# Side-chain replacements in a nanobody against a DUF2508 domain-containing protein

Target, a DUF2508 domain-containing protein: MLQTPSKTTRTLLSPRIPRDNEHERYHPELEEELKECLFCLRRNAMMFDLEVDSDLIEQRIYERQALLCRYRYLLARARELGLHTILKKYQPIG

Starting nanobody, numbered sequentially along the chain: EVQLVESGGGVVQPGGSLRLSCVASRIDISSNSNAWYRQTPGNQRDWLATILFSGRIKYADSVKGRFTVSRDNAKNTVYLQMNSLRPEDTALYYCRDTFRDYWGQGTLVTVSS

Predicted complex (target, then binder):
Amino acid sequence: MLQTPSKTTRTLLSPRIPRDNEHERYHPELEEELKECLFCLRRNAMMFDLEVDSDLIEQRIYERQALLCRYRYLLARARELGLHTILKKYQPIG
Amino acid sequence: EVQLVESGGGVVQPGGSLRLSCVASRIDISSNSNAWYRQTPGNQRDWLATILFSGRIKYADSVKGRFTVSRDNAKNTVYLQMNSLRPEDTALYYCRDTFRDYWGQGTLVTVSS
Repeated sequence: MLQTPSKTTRTLLSPRIPRDNEHERYHPELEEELKECLFCLRRNAMMFDLEVDSDLIEQRIYERQALLCRYRYLLARARELGLHTILKKYQPIG
Repeated sequence: EVQLVESGGGVVQPGGSLRLSCVASRIDISSNSNAWYRQTPGNQRDWLATILFSGRIKYADSVKGRFTVSRDNAKNTVYLQMNSLRPEDTALYYCRDTFRDYWGQGTLVTVSS
């Protein structure tokens, strides 16, 4: 029941529980999520440039906005977790 | 409220296979990314595999070729198929929604002769 991301997030500094700094709480999943969002945004931009149907152009616009929301949410998580290297590498968009 | 419930753990002989399930409730896994981890006593949780929201799948080198992740959106379930199991695969296995950062309770896998 009390399953937390911290089995991962806490402040306790035992060798078995990660500390909050990035070296001890490396989050490849969060970085992979950010990379995937950027990949999907780049792909969306390419497909938008090729699209000719007005409804499909509009679809691409909404897809972009959804991906931007996802990206901002993931950056907010990175800030909450104190992941400074990730925050330097992945800048806000828009 | 959001729950991830792992099942399918048990005792198996070396070389055997198990399929773990992670059933989600009150969260739609088809829009999120999901990962599997394992933890042995005295150690940190080890990442094993991720299925990203896009459908792309990534594996840790230690399990590549032996473990397979899949997803059944109609059942809101993520699977971990584990083949060619070894005693060092003995661990508590967790699923995680990596987008919203929710964890399951874990399911125990024991590989012993």

The structures were computed and every binding outcome was inferred from them, with nothing measured.

## The CDR loops against the target's helices

In step 1, glutamine in place of the binder's Phe53 and tryptophan in place of its Phe99 probably impaired binding severely. Phe53, in CDR2, had rested against target Glu36, Cys37, Cys40, Leu67 and Arg70. Phe99, in CDR3, had lain against target Arg70, Tyr73 and Leu74, with a backbone hydrogen bond to Arg77. The variant could not be placed reliably on the target. A polar amide may have suited the first patch poorly, or the larger ring may have crowded the second.

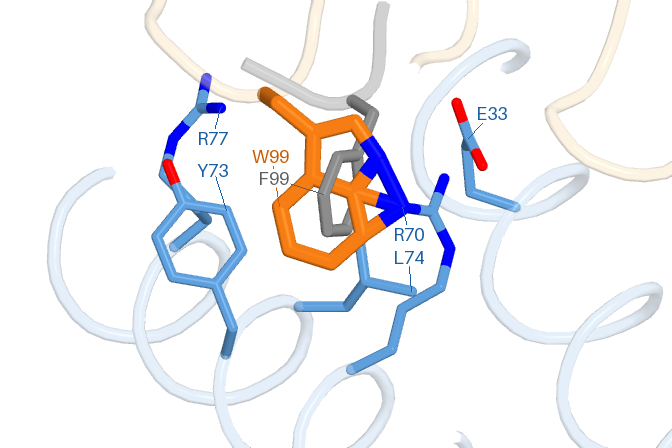
Tryptophan in place of Phe99 near target Arg70, Tyr73, Leu74 and Arg77, with the old side chain gray, the new one orange and target residues blue. These views use one predicted model apiece and draw its polar contacts as dashes; some don't hold up in repeat predictions, and the text doesn't count them.

Step 2 returned to the starting sequence and put isoleucine in place of Leu52 and alanine in place of Ser54, both in CDR2. The variant's predicted affinity was lower. Leu52 had leaned on target Glu32 and Glu36, and Ser54 had hydrogen-bonded to Glu36. No dependable binding geometry emerged. Alanine lacks the hydroxyl for that bond and isoleucine branches closer to the backbone, so either could have contributed.

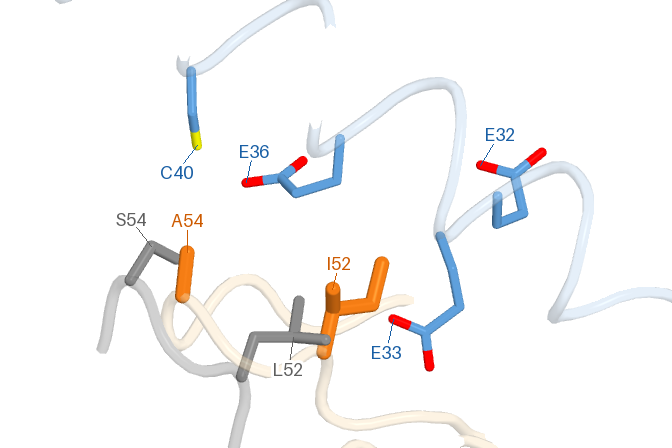
Isoleucine in place of Leu52 and alanine in place of Ser54, with target Glu32, Glu33, Glu36 and Cys40.

In step 3, the modelled effect of asparagine in place of Thr50 and leucine in place of Phe53 was detrimental. Thr50 had only grazed target Glu29, whereas Phe53 had spanned the patch around target Cys40 and Leu67. The variant's position on the target was uncertain. Leucine kept the hydrophobic character but not the flat ring, which hinted that shape mattered, although the asparagine could not be excluded.

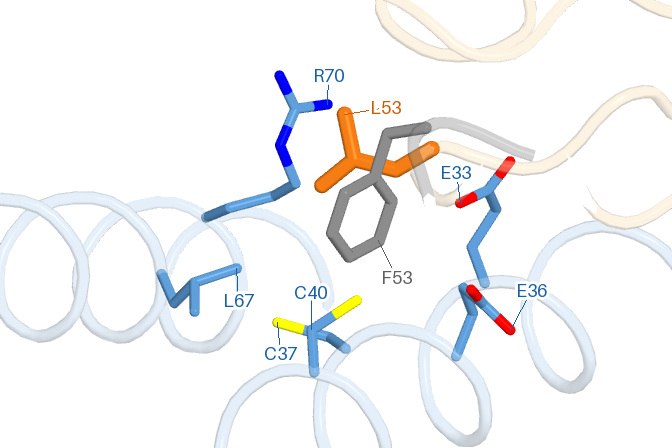
Leucine in place of Phe53, with target Glu36, Cys37, Cys40, Leu67 and Arg70.

Step 4 put serine in place of Asn32, in CDR1, and tyrosine in place of Phe99. On this prediction, the pair would make binding stronger, and it became the working design. Asn32 had brushed target Arg70, while the serine made no lasting contact. Tyr99 kept the phenylalanine's contacts and added a backbone hydrogen bond to target Tyr73. As the binder shifted, its Arg56 settled against target Glu36 and its Arg100 let go of target Tyr73. The site evidently accepted either six-membered ring, but neither replacement could be credited alone.

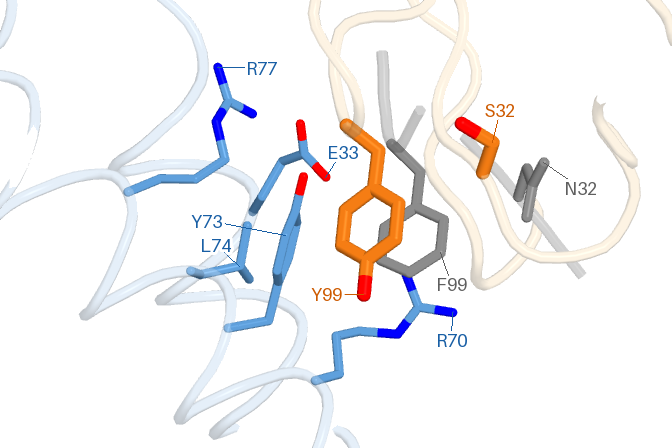
Tyrosine in place of Phe99 and serine in place of Asn32, with target Arg70, Tyr73, Leu74 and Arg77.

In step 5, lysine in place of Thr50 and arginine in place of Phe53 probably weakened binding greatly relative to the new working design. The light touch on target Glu29 and the ring's broad contact gave way to an unresolved complex. Positive charges might seem suited to such an acidic helix, but position 53 also faced target Leu67 and Arg70, where arginine could have met both a nonpolar surface and a like charge.

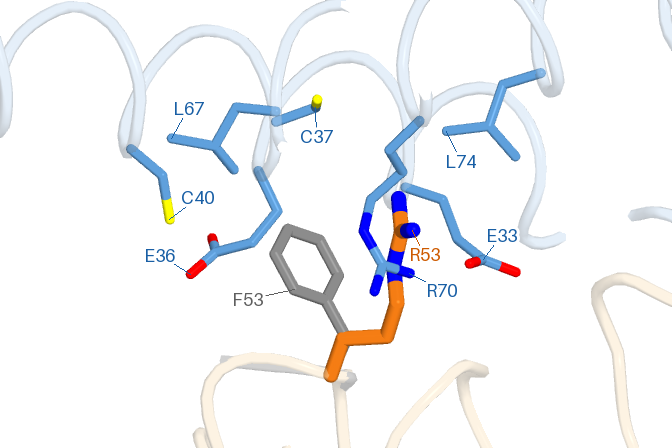
Arginine in place of Phe53, laid onto the earlier design's pose, with target Glu36, Cys40, Leu67 and Arg70.

Step 6 put phenylalanine back in place of Tyr99 and glycine in place of Asp101, in CDR3. Affinity seemingly rose in the model, and this became the working design, with Ser32 retained. Phe99 held the same patch, without the backbone bond to target Tyr73. Asp101 had begun with a salt bridge to target Arg77, but by now only skimmed that residue and target His27, so glycine gave up little. In the adjusted pose, binder Leu52, Arg96 and Arg100 gained packing against target Glu32, Glu29 and Tyr73, respectively. Glycine may have let the loop settle, though it was not tested alone.

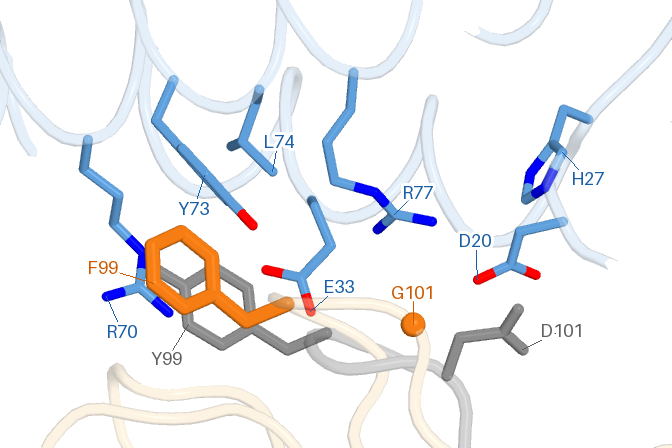
Phenylalanine in place of Tyr99 and glycine in place of Asp101, with target His27, Arg70, Tyr73, Leu74 and Arg77.

## Around target Glu36 and Cys40

In step 7, the computed effect of phenylalanine in place of Ser54 and alanine in place of Arg96 was strongly unfavorable. Ser54 had hydrogen-bonded to target Glu36, and Arg96, in CDR3, had formed a salt bridge with target Glu29. Neither new side chain could pair with a carboxylate, which may explain why the variant found no convincing placement.

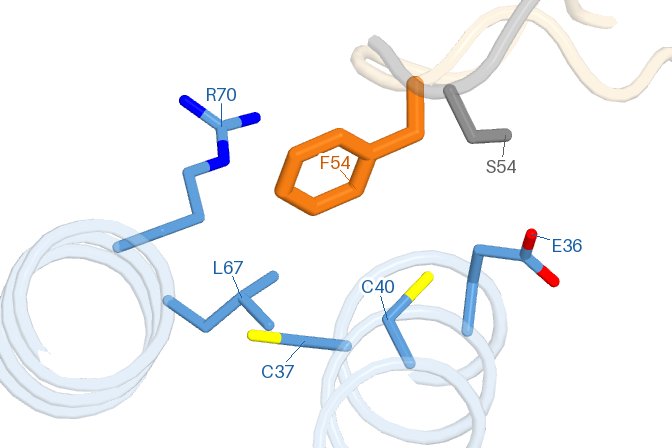
Phenylalanine in place of Ser54, with target Glu36, Cys37, Cys40, Leu67 and Arg70.

Step 8 tried tyrosine in place of Ser54 and histidine in place of Arg56, which were predicted to make binding much weaker. Tyr54 lost the serine's hydrogen bond to target Glu36 and reached target Cys40 and Leu67, while binder Phe53 came away from those two residues and Cys37. His56 lay against target Glu36 and Phe39, but offered Glu36 a hydrogen bond where there had been a salt bridge. The tyrosine appeared to compete with its neighbor for the same patch.

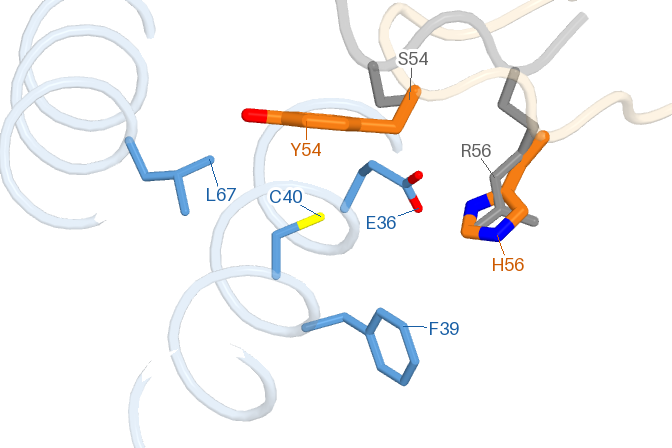
Tyrosine in place of Ser54 and histidine in place of Arg56, with target Glu36, Phe39, Cys40 and Leu67.

In step 9, glycine in place of Ser31 and lysine in place of Phe53 probably did heavy damage to binding. Ser31, in CDR1, had bonded to target Arg70 through its backbone, which glycine could in principle still do. Lysine, however, put a flexible, charged chain where the ring had covered target Cys37, Cys40 and Leu67. That seemed the likelier cause, but the modelled complex was too uncertain to show new contacts.

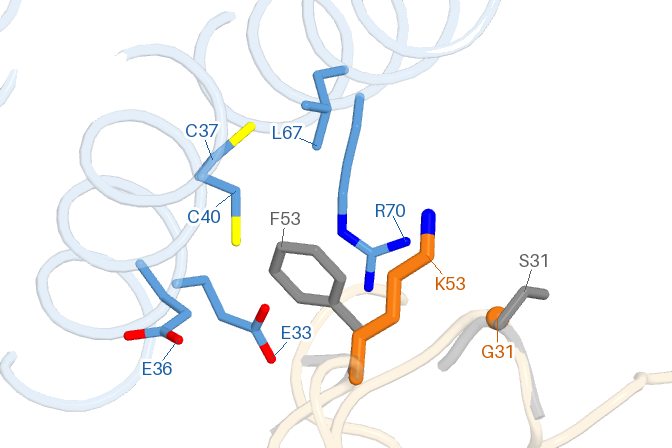
Lysine in place of Phe53 and glycine in place of Ser31, laid onto the earlier design's pose, with target Cys37, Cys40, Leu67 and Arg70.

## CDR3 and the target's charged residues

With glutamate in place of Arg100 and tryptophan in place of Gly101, the step 10 variant had a far lower predicted affinity than the working design. Arg100 had rested on target Tyr73, whereas Glu100 hardly reached target Arg77 despite their opposite charges. Trp101 lay against target Arg77 and Leu81, but the binder moved and its Lys58 lost a salt bridge to target Glu32. The new packing apparently did not repay what was disturbed.

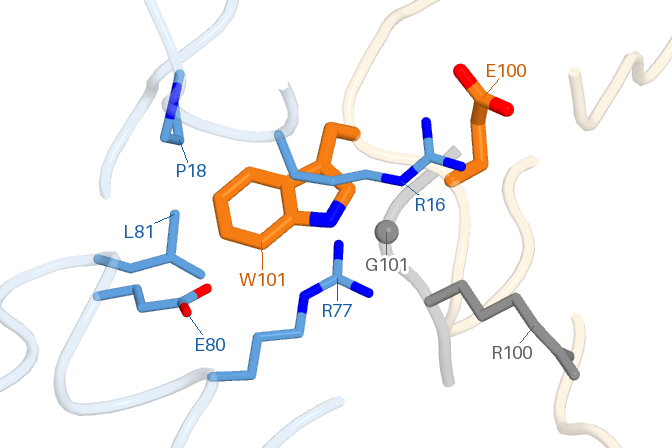
Tryptophan in place of Gly101 and glutamate in place of Arg100, with the old binder laid onto the new pose, near target Arg77, Glu80 and Leu81.

In step 11, threonine in place of Ser33 and lysine in place of Thr98 had a sharply detrimental effect on modelled binding. Thr33, in CDR1, kept the serine's hydrogen bond to target Glu33 and added packing there. Lys98 gained a salt bridge to target Glu32 but lost the threonine's hydrogen bond to Glu33 and its backbone bond to target Arg77. Thr98 had linked two target helices, and an extra ion pair seemed a poor substitute.

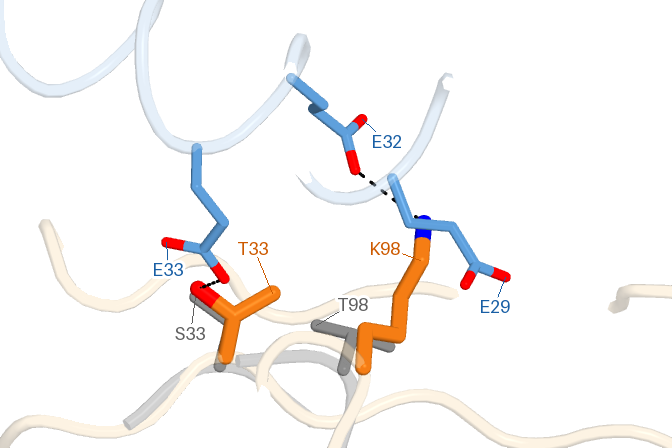
Lysine in place of Thr98 and threonine in place of Ser33, with the old binder laid onto the new pose, near target Glu29, Glu32 and Glu33.

Step 12 put serine in place of Arg56 and histidine in place of Arg96. By this prediction, binding would be far weaker. Ser56 managed only a hydrogen bond to target Glu36, and His96 scarcely met target Glu29, so both arginine salt bridges were gone. The one from binder Lys58 to target Glu32 also broke as the pose changed. The acidic helix appeared to need long, positively charged partners.

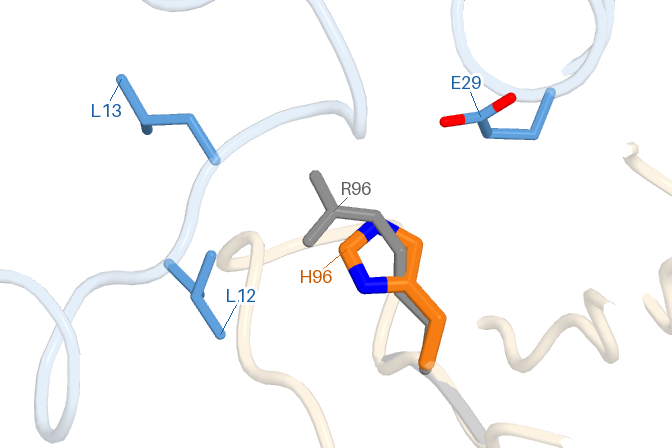
Histidine in place of Arg96, with the old binder laid onto the new pose, near target Leu12, Leu13 and Glu29.

## CDR1 and CDR2 along the acidic helix

In step 13, threonine in place of Ser33 and alanine in place of Phe53 probably impaired binding badly. No trustworthy pose was obtained. Thr33 had preserved the bond to target Glu33 in step 11, so suspicion fell mainly on the alanine, whose methyl group could cover little of the surface between target Cys37 and Leu67.

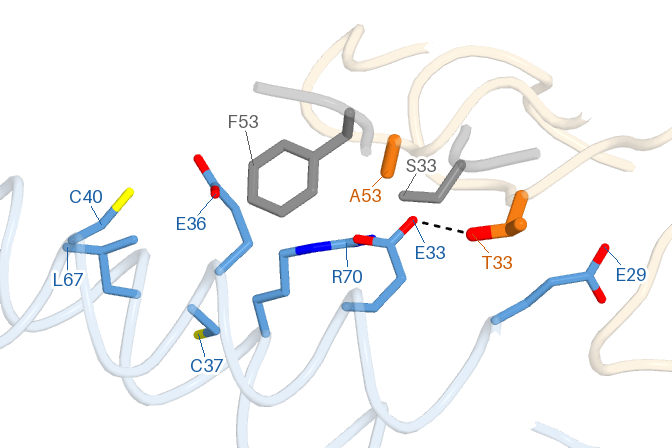
Alanine in place of Phe53 and threonine in place of Ser33, with target Glu33, Cys37, Cys40, Leu67 and Arg70.

Step 14 put tryptophan in place of Leu52 and arginine in place of Lys58, both in CDR2. Predicted affinity was higher, and the pair was carried into the working design. Trp52 lay against target Glu32 and Glu36, as leucine had, and Arg58 kept the salt bridge to Glu32 without the lysine's packing. The pose shifted, but the contacts did not explain the gain. A broader ring over the glutamates' carbon chains, or a guanidinium group that paired better with the carboxylate, may have helped.

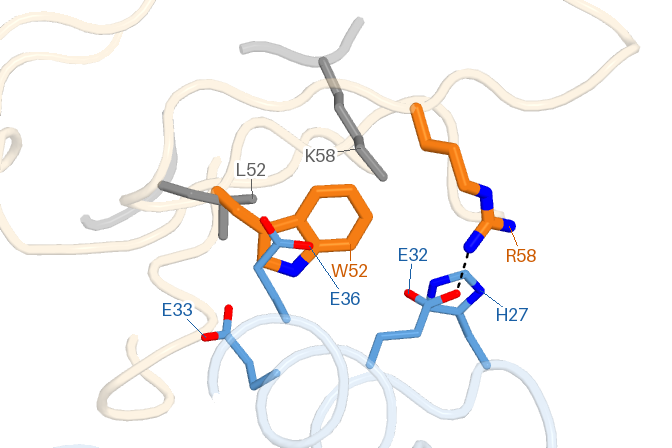
Tryptophan in place of Leu52 and arginine in place of Lys58, with target Glu32, Glu33 and Glu36.

## CDR3 between target Glu29 and Arg77

In step 15, the computed effect of leucine in place of Arg96 and asparagine in place of Arg100 was very unfavorable. Leu96 still touched target Glu29 but could form no salt bridge, and Asn100 hydrogen-bonded to target Tyr73 instead of packing against it. Arg96 had sat close to the like charge of target Arg77, yet removing that repulsion apparently did not compensate for the losses.

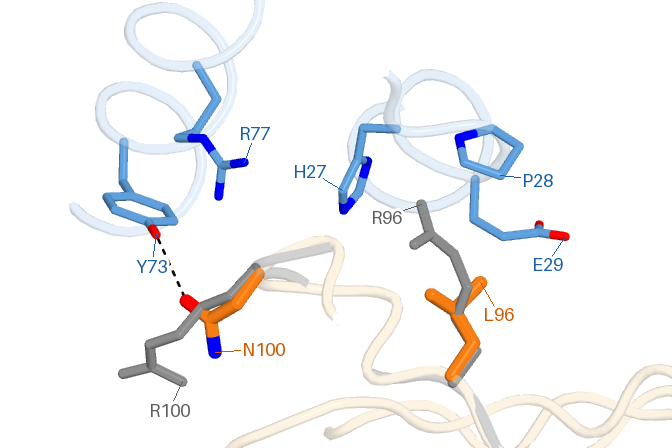
Leucine in place of Arg96 and asparagine in place of Arg100, with the old binder laid onto the new pose, near target Glu29, Tyr73 and Arg77.

Step 16 put asparagine in place of Arg96 and tyrosine in place of Gly101, which were expected to make binding much weaker. Asn96 lost target Glu29 and found no stable partner. Tyr101 reached target His27, but binder Thr98 and Phe99 both lost their backbone bonds to target Arg77, with only Arg100 gaining one. The missing charge, the added bulk or both may have unseated the loop.

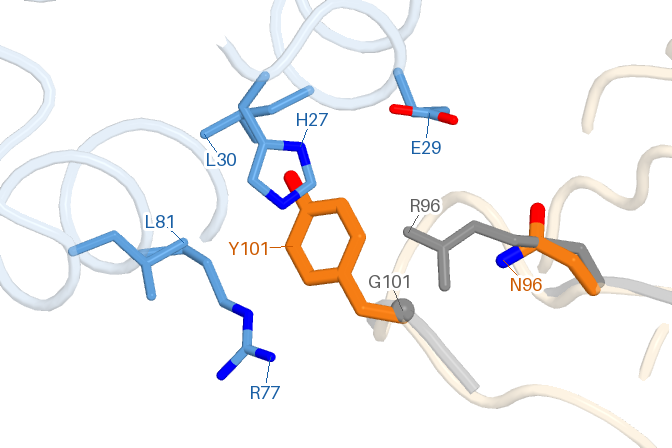
Tyrosine in place of Gly101 and asparagine in place of Arg96, with the old binder laid onto the new pose, near target His27, Glu29 and Arg77.

In step 17, arginine in place of Thr98 and tryptophan in place of Gly101 probably impaired binding. Arg98 formed salt bridges with target Glu32 and Glu33, and Trp101 spread over target His27, Glu29, Leu30 and Glu33, where glycine had made almost no contact. However, the backbone bonds from binder positions 98 and 99 to target Arg77 disappeared. As in step 11, a long basic residue at 98 seemed to draw CDR3 toward the glutamates at the expense of Arg77.

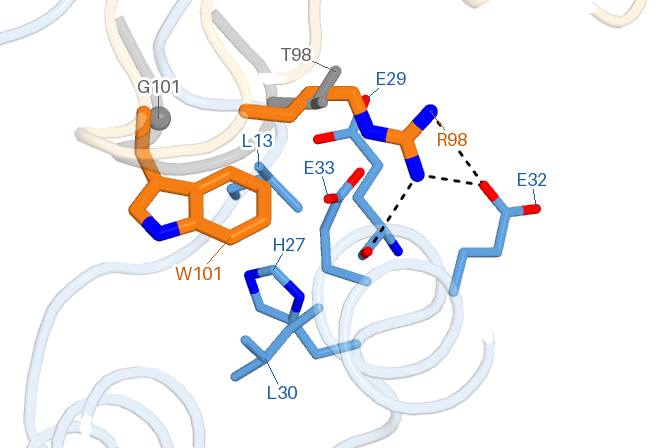
Arginine in place of Thr98 and tryptophan in place of Gly101, with the old binder laid onto the new pose, near target His27, Glu29, Leu30, Glu32 and Glu33.

## The interface as a whole

The best design was the one from step 14, which carried Ser32, Trp52, Arg58 and Gly101. It was predicted to bind far better than the starting nanobody, with a confidently modelled interface.

Its sequence was: EVQLVESGGGVVQPGGSLRLSCVASRIDISSSSNAWYRQTPGNQRDWLATIWFSGRIRYADSVKGRFTVSRDNAKNTVYLQMNSLRPEDTALYYCRDTFRGYWGQGTLVTVSS

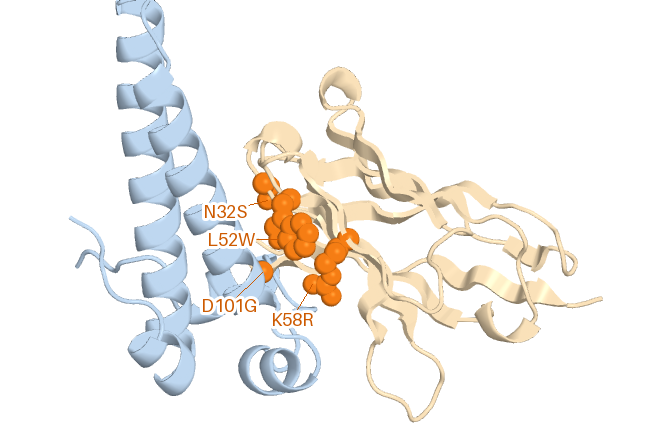
The final complex, with the target pale blue, the binder pale orange and the side chains that differ from the start as orange spheres.

Because replacements came in pairs, preferences at single positions remained inferences. The predictions favored two aromatic anchors on the binder: phenylalanine at 53, against target Cys37, Cys40, Leu67 and Arg70, and phenylalanine or tyrosine at 99, against target Arg70, Tyr73 and Leu74. Every variant lacking Phe53 lost a reliable pose.

Along the acidic helix, they favored arginines at binder positions 96, 58 and 56, facing target Glu29, Glu32 and Glu36, with tryptophan at 52 lying over the last two. Small hydroxyl side chains suited the spaces between: Ser33 and Thr98 for target Glu33, and Ser54 for Glu36. Arg100 on target Tyr73 and a compact Gly101 completed a CDR3 whose backbone held target Arg77.

The predictions disfavored replacing Phe53, removing the charge at 96 or 56, placing large rings at 54 or 101, and putting long basic side chains at 98. New contacts tended to accompany weaker predicted binding when they displaced the aromatic packing, salt bridges or backbone bonds already in place.